Scientist: The target is the bacterial peptide methionine sulfoxide reductase MsrB: MNLIMRRRELLTSAVAGLITAPLSLAGEQRAMAQQTYPFTKTDAEWRQLLTEEQYYVLRQEGTEPPFRNAYYDNKAPGIYVCAGCGQELFSSAAKYDSGTGWPSFWEPIAPHVIGTKTDWKLFVPRTEVHCSNCGGHLGHVFRDGPPPTGLRYCINSAALKFIPATA

The starting minibinder is: DEEEREAERRIKYLEKLLKKLEKIEKMVEADPISKGLGDDSIVKEVIRRAREALKYMRKTRPAKESPAEKPLVKIIEELVAIFFQ

The two are predicted to dock like this:
Amino acid sequence: MNLIMRRRELLTSAVAGLITAPLSLAGEQRAMAQQTYPFTKTDAEWRQLLTEEQYYVLRQEGTEPPFRNAYYDNKAPGIYVCAGCGQELFSSAAKYDSGTGWPSFWEPIAPHVIGTKTDWKLFVPRTEVHCSNCGGHLGHVFRDGPPPTGLRYCINSAALKFIPATA
Amino acid sequence: DEEEREAERRIKYLEKLLKKLEKIEKMVEADPISKGLGDDSIVKEVIRRAREALKYMRKTRPAKESPAEKPLVKIIEELVAIFFQ
Repeated sequence: MNLIMRRRELLTSAVAGLITAPLSLAGEQRAMAQQTYPFTKTDAEWRQLLTEEQYYVLRQEGTEPPFRNAYYDNKAPGIYVCAGCGQELFSSAAKYDSGTGWPSFWEPIAPHVIGTKTDWKLFVPRTEVHCSNCGGHLGHVFRDGPPPTGLRYCINSAALKFIPATA
Repeated sequence: DEEEREAERRIKYLEKLLKKLEKIEKMVEADPISKGLGDDSIVKEVIRRAREALKYMRKTRPAKESPAEKPLVKIIEELVAIFFQ
């Protein structure tokens, strides 16, 4: 009951108007202080290395627009690496068209290249997926995917760089 | 020309978003708790505004995004992300 009422309030707010964004920064600073990754950079270094959209996704846990991203309809064979650190994350062999507007994979290239944590959107728990090497936010994983895993790794294109297979 | 192609790109994008909105409407209608709370009415209002915007854009094919178009598209993108990302 309370979660549904909270969801309805947030949905109404999204339709009706504007809320400014700075409230999340304090929580993110605390979370960053508790987590270390093998590949680390200062915030200033990340801002210099990454485009604005890459930084928004990888470092601020943002979500890019659906259908307006580089890889949602990419069918070429190859490997998707982390745009922040270059770690291999997904293979085109596990890529499929989920119809969601984001690139989707039924598994990572290896189980240890990603990390997970629970996050919340409109009081619904989700499983967040991030690069295990640099901690960059990638997207979320769901259980509505295809065989063989039944999983859908829903990944922001801005968190990835595509390396085409050579002929 | 480039102005015509830009108008067409914006029209096609909003059409794709509208398809996802229509799926969200069905998801909300199928959930008795969300329907009892009137969540379907909120999604239907966003759909109505999206269809009106499309009708205007198809007829006038404006070269530039209107001031009302950007906030509407932003709201729709947020709804699609909530339900699908």

Colleague: All structures and binding changes here are computational predictions, not measurements.

Scientist: What happens when the binder takes Tyr13 to Gly in helix 1 and Glu77 to Ile in helix 3?

Colleague: Tyr13 hydrogen-bonds to the backbone of target Pro66 and rests against Phe67 and Arg68, while Glu77 lies on target Pro65 and Pro66. The pair is predicted to weaken binding greatly, and the mutant has no reliable placement. Glycine removes the ring and may loosen the helix, but either mutation could be responsible. The start remains our reference.

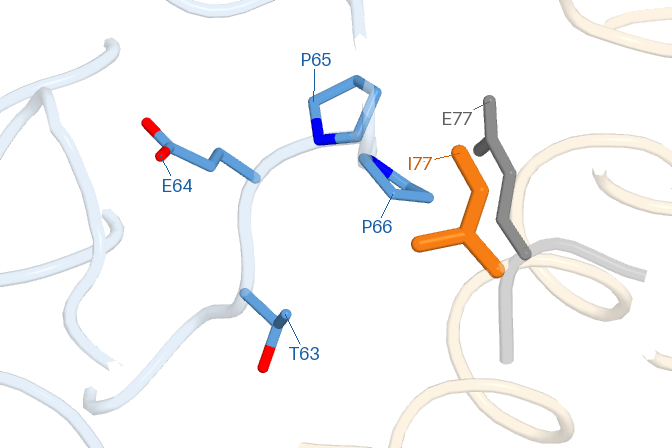
Glu77 to Ile, with the old side chain gray, the new one orange, and target Thr63, Glu64, Pro65 and Pro66 blue. In every panel, a dashed line is a polar contact in that particular model; only those that persist from model to model count as bonds in the text.

Scientist: What about Ile33 to Phe, in a binder loop?

Colleague: Ile33 touches target Ile4. This mutation is predicted to strengthen binding, so the mutant becomes the reference. Phe33 itself finds no lasting partner. The binder shifts, losing contacts with target Leu11, Ala14 and Val15, while its Gln85 gains a hydrogen bond to the backbone of target Cys154. Any benefit seems indirect.

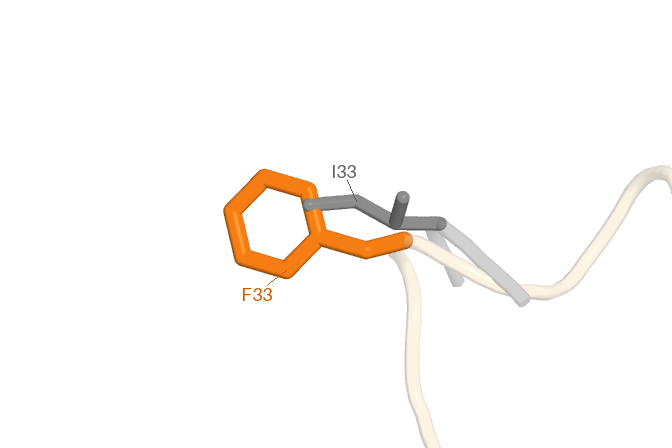
Ile33 to Phe, with the old binder overlaid on the new pose and no target residue near enough to draw.

Scientist: And Lys16 to Phe in helix 1, with Leu37 to Tyr in the loop?

Colleague: Lys16 leans on target Phe67, and Leu37 on target Leu3. Binding is predicted to weaken sharply, and no trustworthy bound arrangement emerges. The rings may be too bulky, though their effects can't be separated.

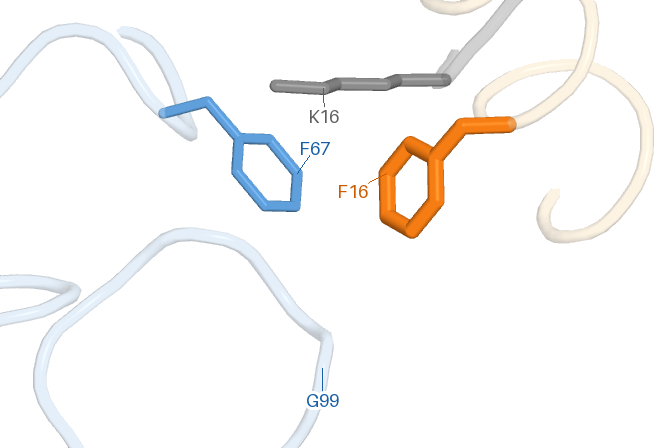
Lys16 to Phe, beside target Phe67 and Gly99.

Scientist: How does Ser41 to Lys fare, in the binder's helix 2?

Colleague: Ser41 has no consistent contact with the target. The mutation is predicted to weaken binding severely. Lys41 has no such contact either, but the binder moves, its Ile42 regaining target Val15 and its Gln85 losing the hydrogen bond to target Cys154. That loss may matter, though the contacts don't show why lysine would cause it.

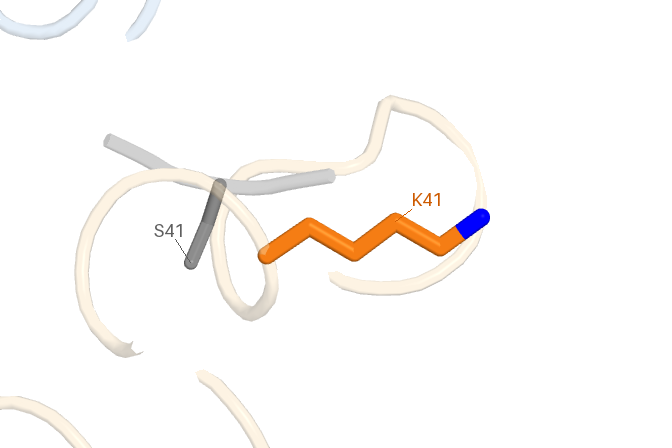
Ser41 to Lys, with the old binder overlaid on the new pose and no target residue within drawing range.

Scientist: Suppose Lys20 to Leu in helix 1 comes with Glu77 to His.

Colleague: Lys20 hydrogen-bonds to the backbone of target Gly99 and touches Thr100, while Glu77 now reaches only target Pro66. Together the mutations are predicted to strengthen binding, and both join Phe33 in the reference. Leu20 sits against target Phe67 and Thr100, and His77 spans Pro65 and Pro66. Binder Ala81 also trades its contact with target Trp102 for a backbone hydrogen bond to Arg126. Leucine plausibly suits the nonpolar phenyl ring, and flat histidine the prolines, but neither can take the credit alone.

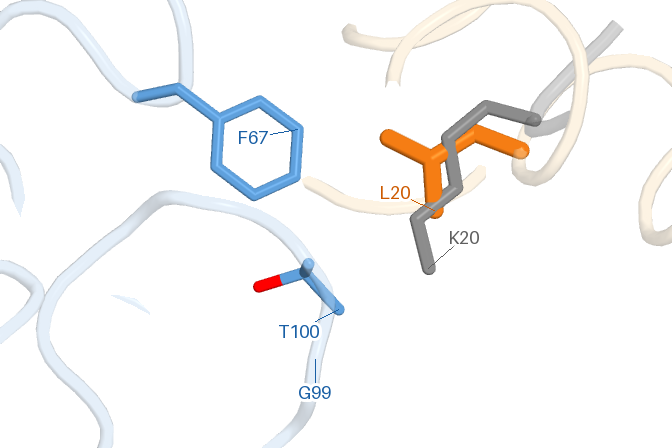
Lys20 to Leu, near target Phe67, Gly99 and Thr100.

Scientist: What do Tyr13 to Phe and, in helix 3, Phe84 to Ser do together?

Colleague: Tyr13 still holds target Pro66, Phe67 and Arg68. Phe84 nestles against target Thr100 and Trp102, its backbone hydrogen-bonded to Arg152. The prediction is much weaker binding, with the binder's position left uncertain. One mutation deletes a hydrogen-bonding hydroxyl and the other an aromatic ring, and either loss could be costly.

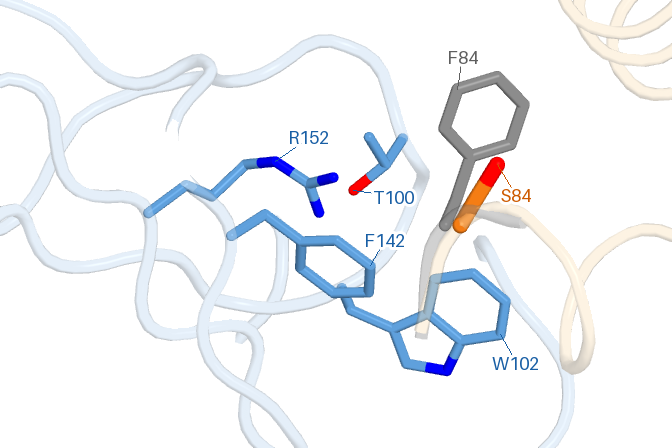
Phe84 to Ser, overlaid on the earlier pose, with target Thr100, Trp102, Phe142 and Arg152.

Scientist: In the binder's loop, what about Phe33 to Ile plus Ser34 to Leu?

Colleague: Neither old residue keeps hold of the target. Predicted binding is essentially unchanged, so the reference stands. The new residues make no stable contacts either, though binder Leu37 picks up target Phe123. Phe33 appears dispensable in this combination.

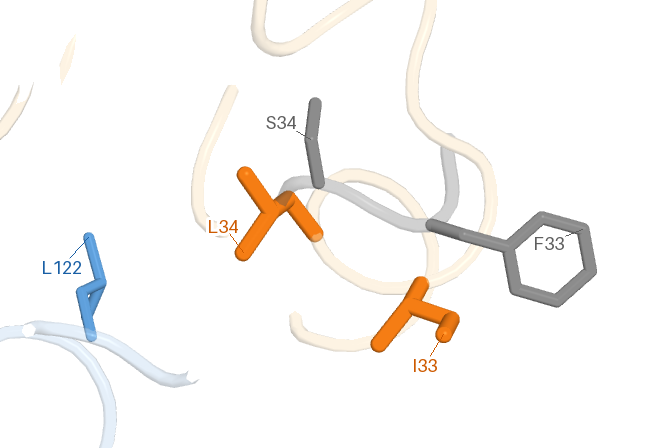
Phe33 to Ile and Ser34 to Leu, with target Leu122 and the old binder overlaid on the new pose.

Scientist: And Phe84 to Glu on its own?

Colleague: That replaces the ring lying against target Thr100 and Trp102, and it is predicted to weaken binding. In a shifted pose, Glu84 keeps Thr100 and the backbone hydrogen bond to target Arg152, and adds a salt bridge to that arginine. However, it loses Trp102 and sits near the negative target Asp144. Lost aromatic packing and charge repulsion probably outweigh the salt bridge.

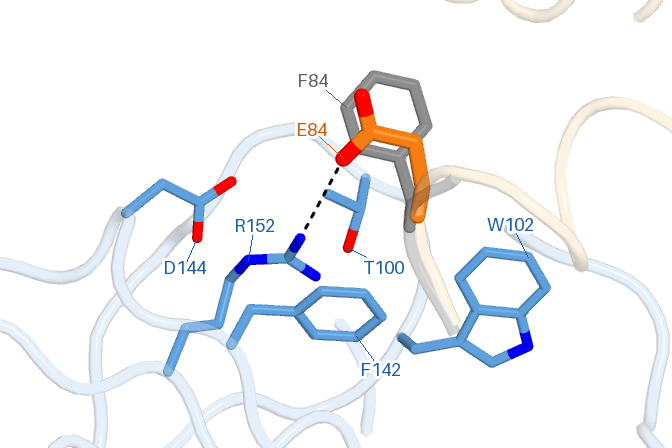
Phe84 to Glu among target Thr100, Trp102, Asp144 and Arg152, with the old binder overlaid on the new pose.

Scientist: What does His77 to Lys do?

Colleague: His77 covers target Pro65 and Pro66. A large weakening of binding is predicted. Lys77 reaches only Pro66, and the binder repositions. Its Lys16 gains a hydrogen bond to target Tyr72, but its Ala81 and Gln85 lose theirs to target Arg126 and Asn156. A flexible, charged chain likely fits the prolines less well than a ring.

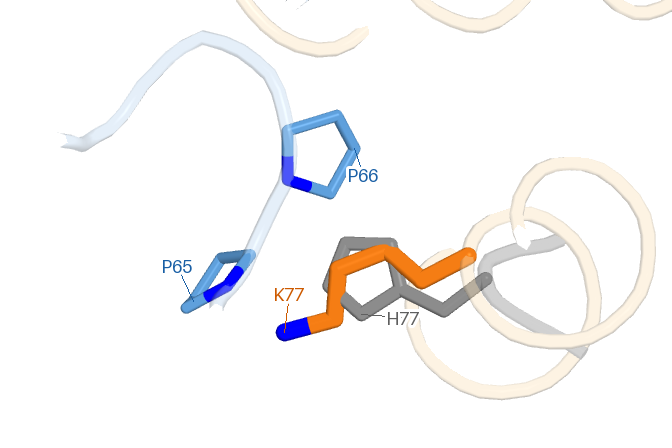
His77 to Lys beside target Pro65 and Pro66, with the old binder overlaid on the new pose.

Scientist: How about Ser34 to Leu alone?

Colleague: Ser34 has no regular partner on the target, and the mutation is predicted to leave binding much as it is. Leu34 just grazes target Val124, and binder Leu37 again meets target Phe123. These contacts seem too marginal to matter.

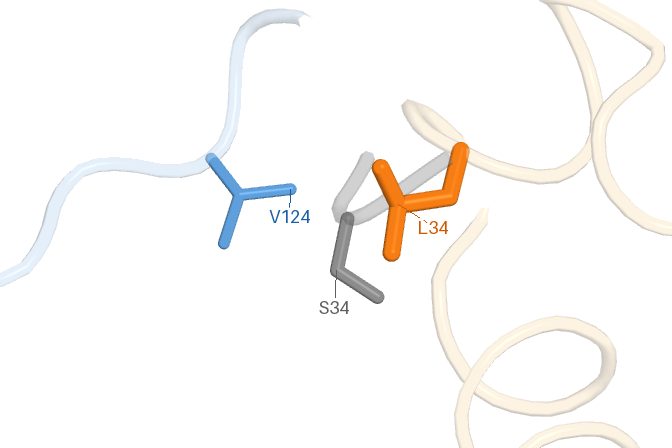
Ser34 to Leu, near target Val124.

Scientist: And Ala81 to Gly, in helix 3?

Colleague: Ala81 touches target Thr63, and its backbone hydrogen-bonds to target Arg126. Modelled binding holds level. Gly81 loses Thr63 but keeps the hydrogen bond, which needs no side chain, so the methyl group apparently adds little.

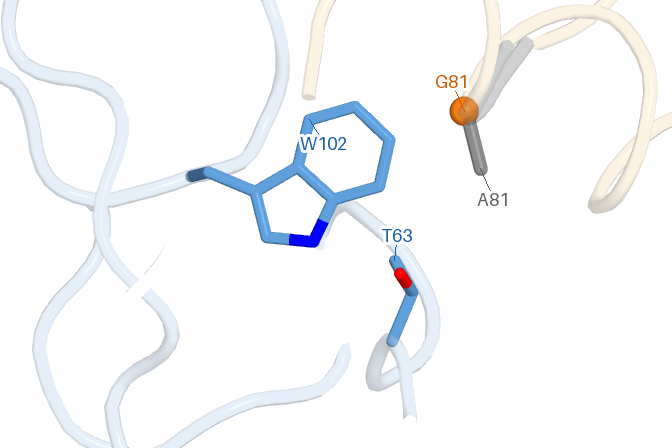
Ala81 to Gly, with target Thr63 and Trp102.

Scientist: What comes of Leu20 to Met?

Colleague: Leu20 rests on target Phe67 and Thr100. No real change in binding is predicted. Met20 keeps both contacts, suggesting that either nonpolar chain serves. Binder Ala81 and Gln85 lose their hydrogen bonds to target Arg126 and Asn156 here too, so those losses alone probably don't explain the Lys77 result.

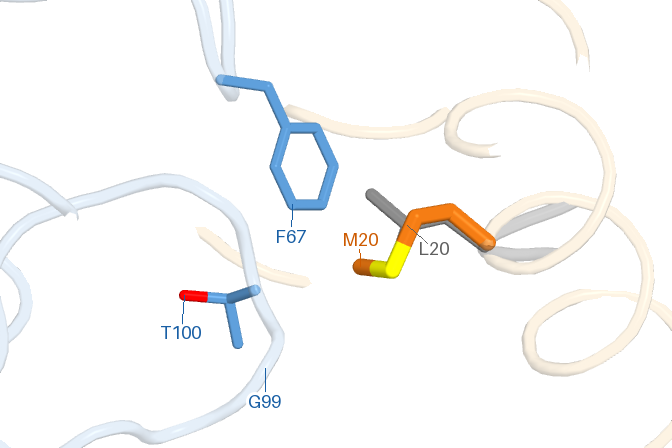
Leu20 to Met near target Phe67, Gly99 and Thr100, with the old binder overlaid on the new pose.

Scientist: What if Ser34 to Leu and Ala81 to Gly are combined?

Colleague: In the reference, Ser34 lacks a firm contact and Ala81 meets target Thr63 and Arg126. Binding is expected to stay about the same. Leu34 brushes target Val124 and Gly81 retains the backbone bond to Arg126, as each does alone, with no sign of cooperation.

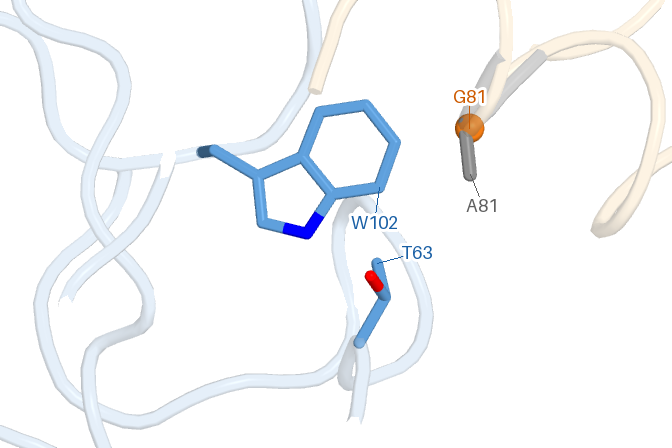
Ala81 to Gly in the double mutant, beside target Thr63 and Trp102.

Scientist: And Leu37 to Phe, in the loop?

Colleague: Leu37 now lies against target Leu122. The swap makes little difference to predicted binding. Phe37 has no persistent target contact, which suggests that the leucine's contribution is minor.

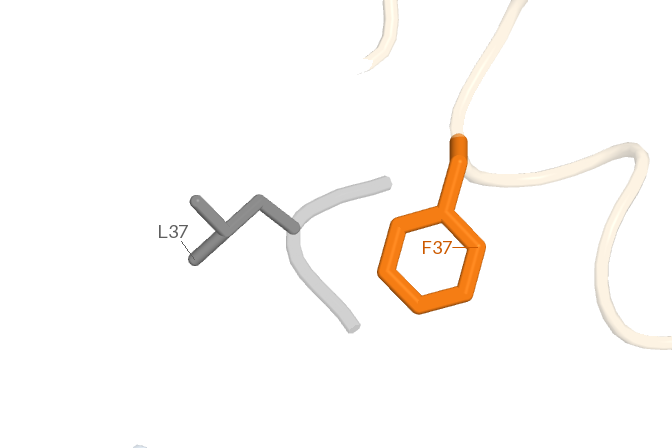
Leu37 to Phe, with the old binder overlaid on the new pose and no target residue close enough to show.

Scientist: What about His77 to Asp with Ala81 to Gly?

Colleague: His77 sits on target Pro65 and Pro66, and Ala81 engages target Thr63 and Arg126. This pair is predicted to weaken binding. Asp77 touches only Pro66, and Gly81 keeps just its backbone bond. Since Gly81 alone is neutral, aspartate is the likelier cause, perhaps too short and polar to cover both prolines.

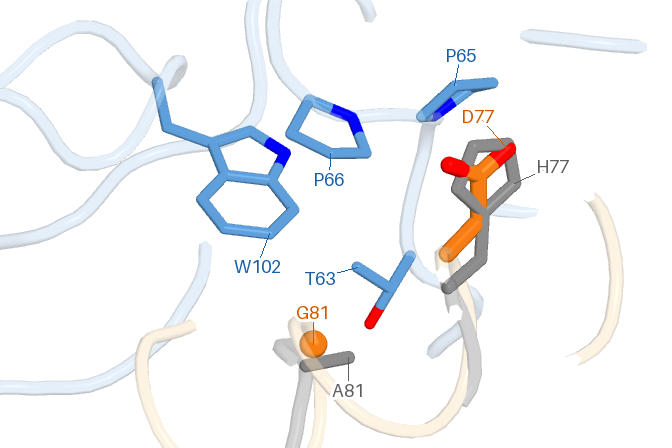
His77 to Asp and Ala81 to Gly, with target Thr63, Pro65, Pro66 and Trp102.

Scientist: Which design comes out best overall?

Colleague: The one carrying Ile33 to Phe, Lys20 to Leu and Glu77 to His. It is predicted to bind far more strongly than the start, with a confidently modelled interface: DEEEREAERRIKYLEKLLKLLEKIEKMVEADPFSKGLGDDSIVKEVIRRAREALKYMRKTRPAKESPAEKPLVKIIHELVAIFFQ

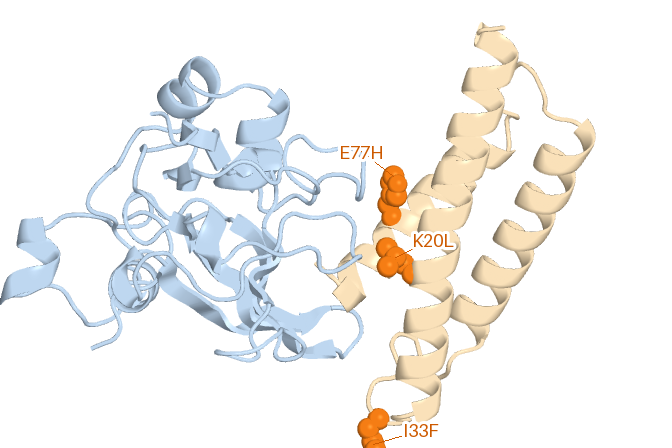
The whole final complex, with the target pale blue, the binder pale orange and side chains that differ from the start as orange spheres.

Scientist: So what does this target want from a binder?

Colleague: The predictions favor rings and nonpolar chains against the target's stretch from Pro65 to Arg68 and its patch at Thr100 and Trp102. On binder helix 1, that means Tyr13, offering both a ring and a hydrogen bond, Lys16 alongside target Phe67, and leucine or methionine at position 20. The mutational evidence for Tyr13 and Lys16 comes only from double mutants.

On helix 3, they favor histidine at 77 over both prolines and phenylalanine at 84 against target Trp102. Binder Val80 and Ile82 add packing, and Gln85 hydrogen-bonds to target His140, Cys154 and Asn156, though no mutant probes those three binder positions. Position 81 accepts alanine or glycine, loop positions 34 and 37 tolerate some change, and the benefit of Phe33 seems to depend on context.

The predictions argue against lysine or aspartate at 77, glutamate at 84, and lysine at 41, even though that position makes no lasting contact with the target.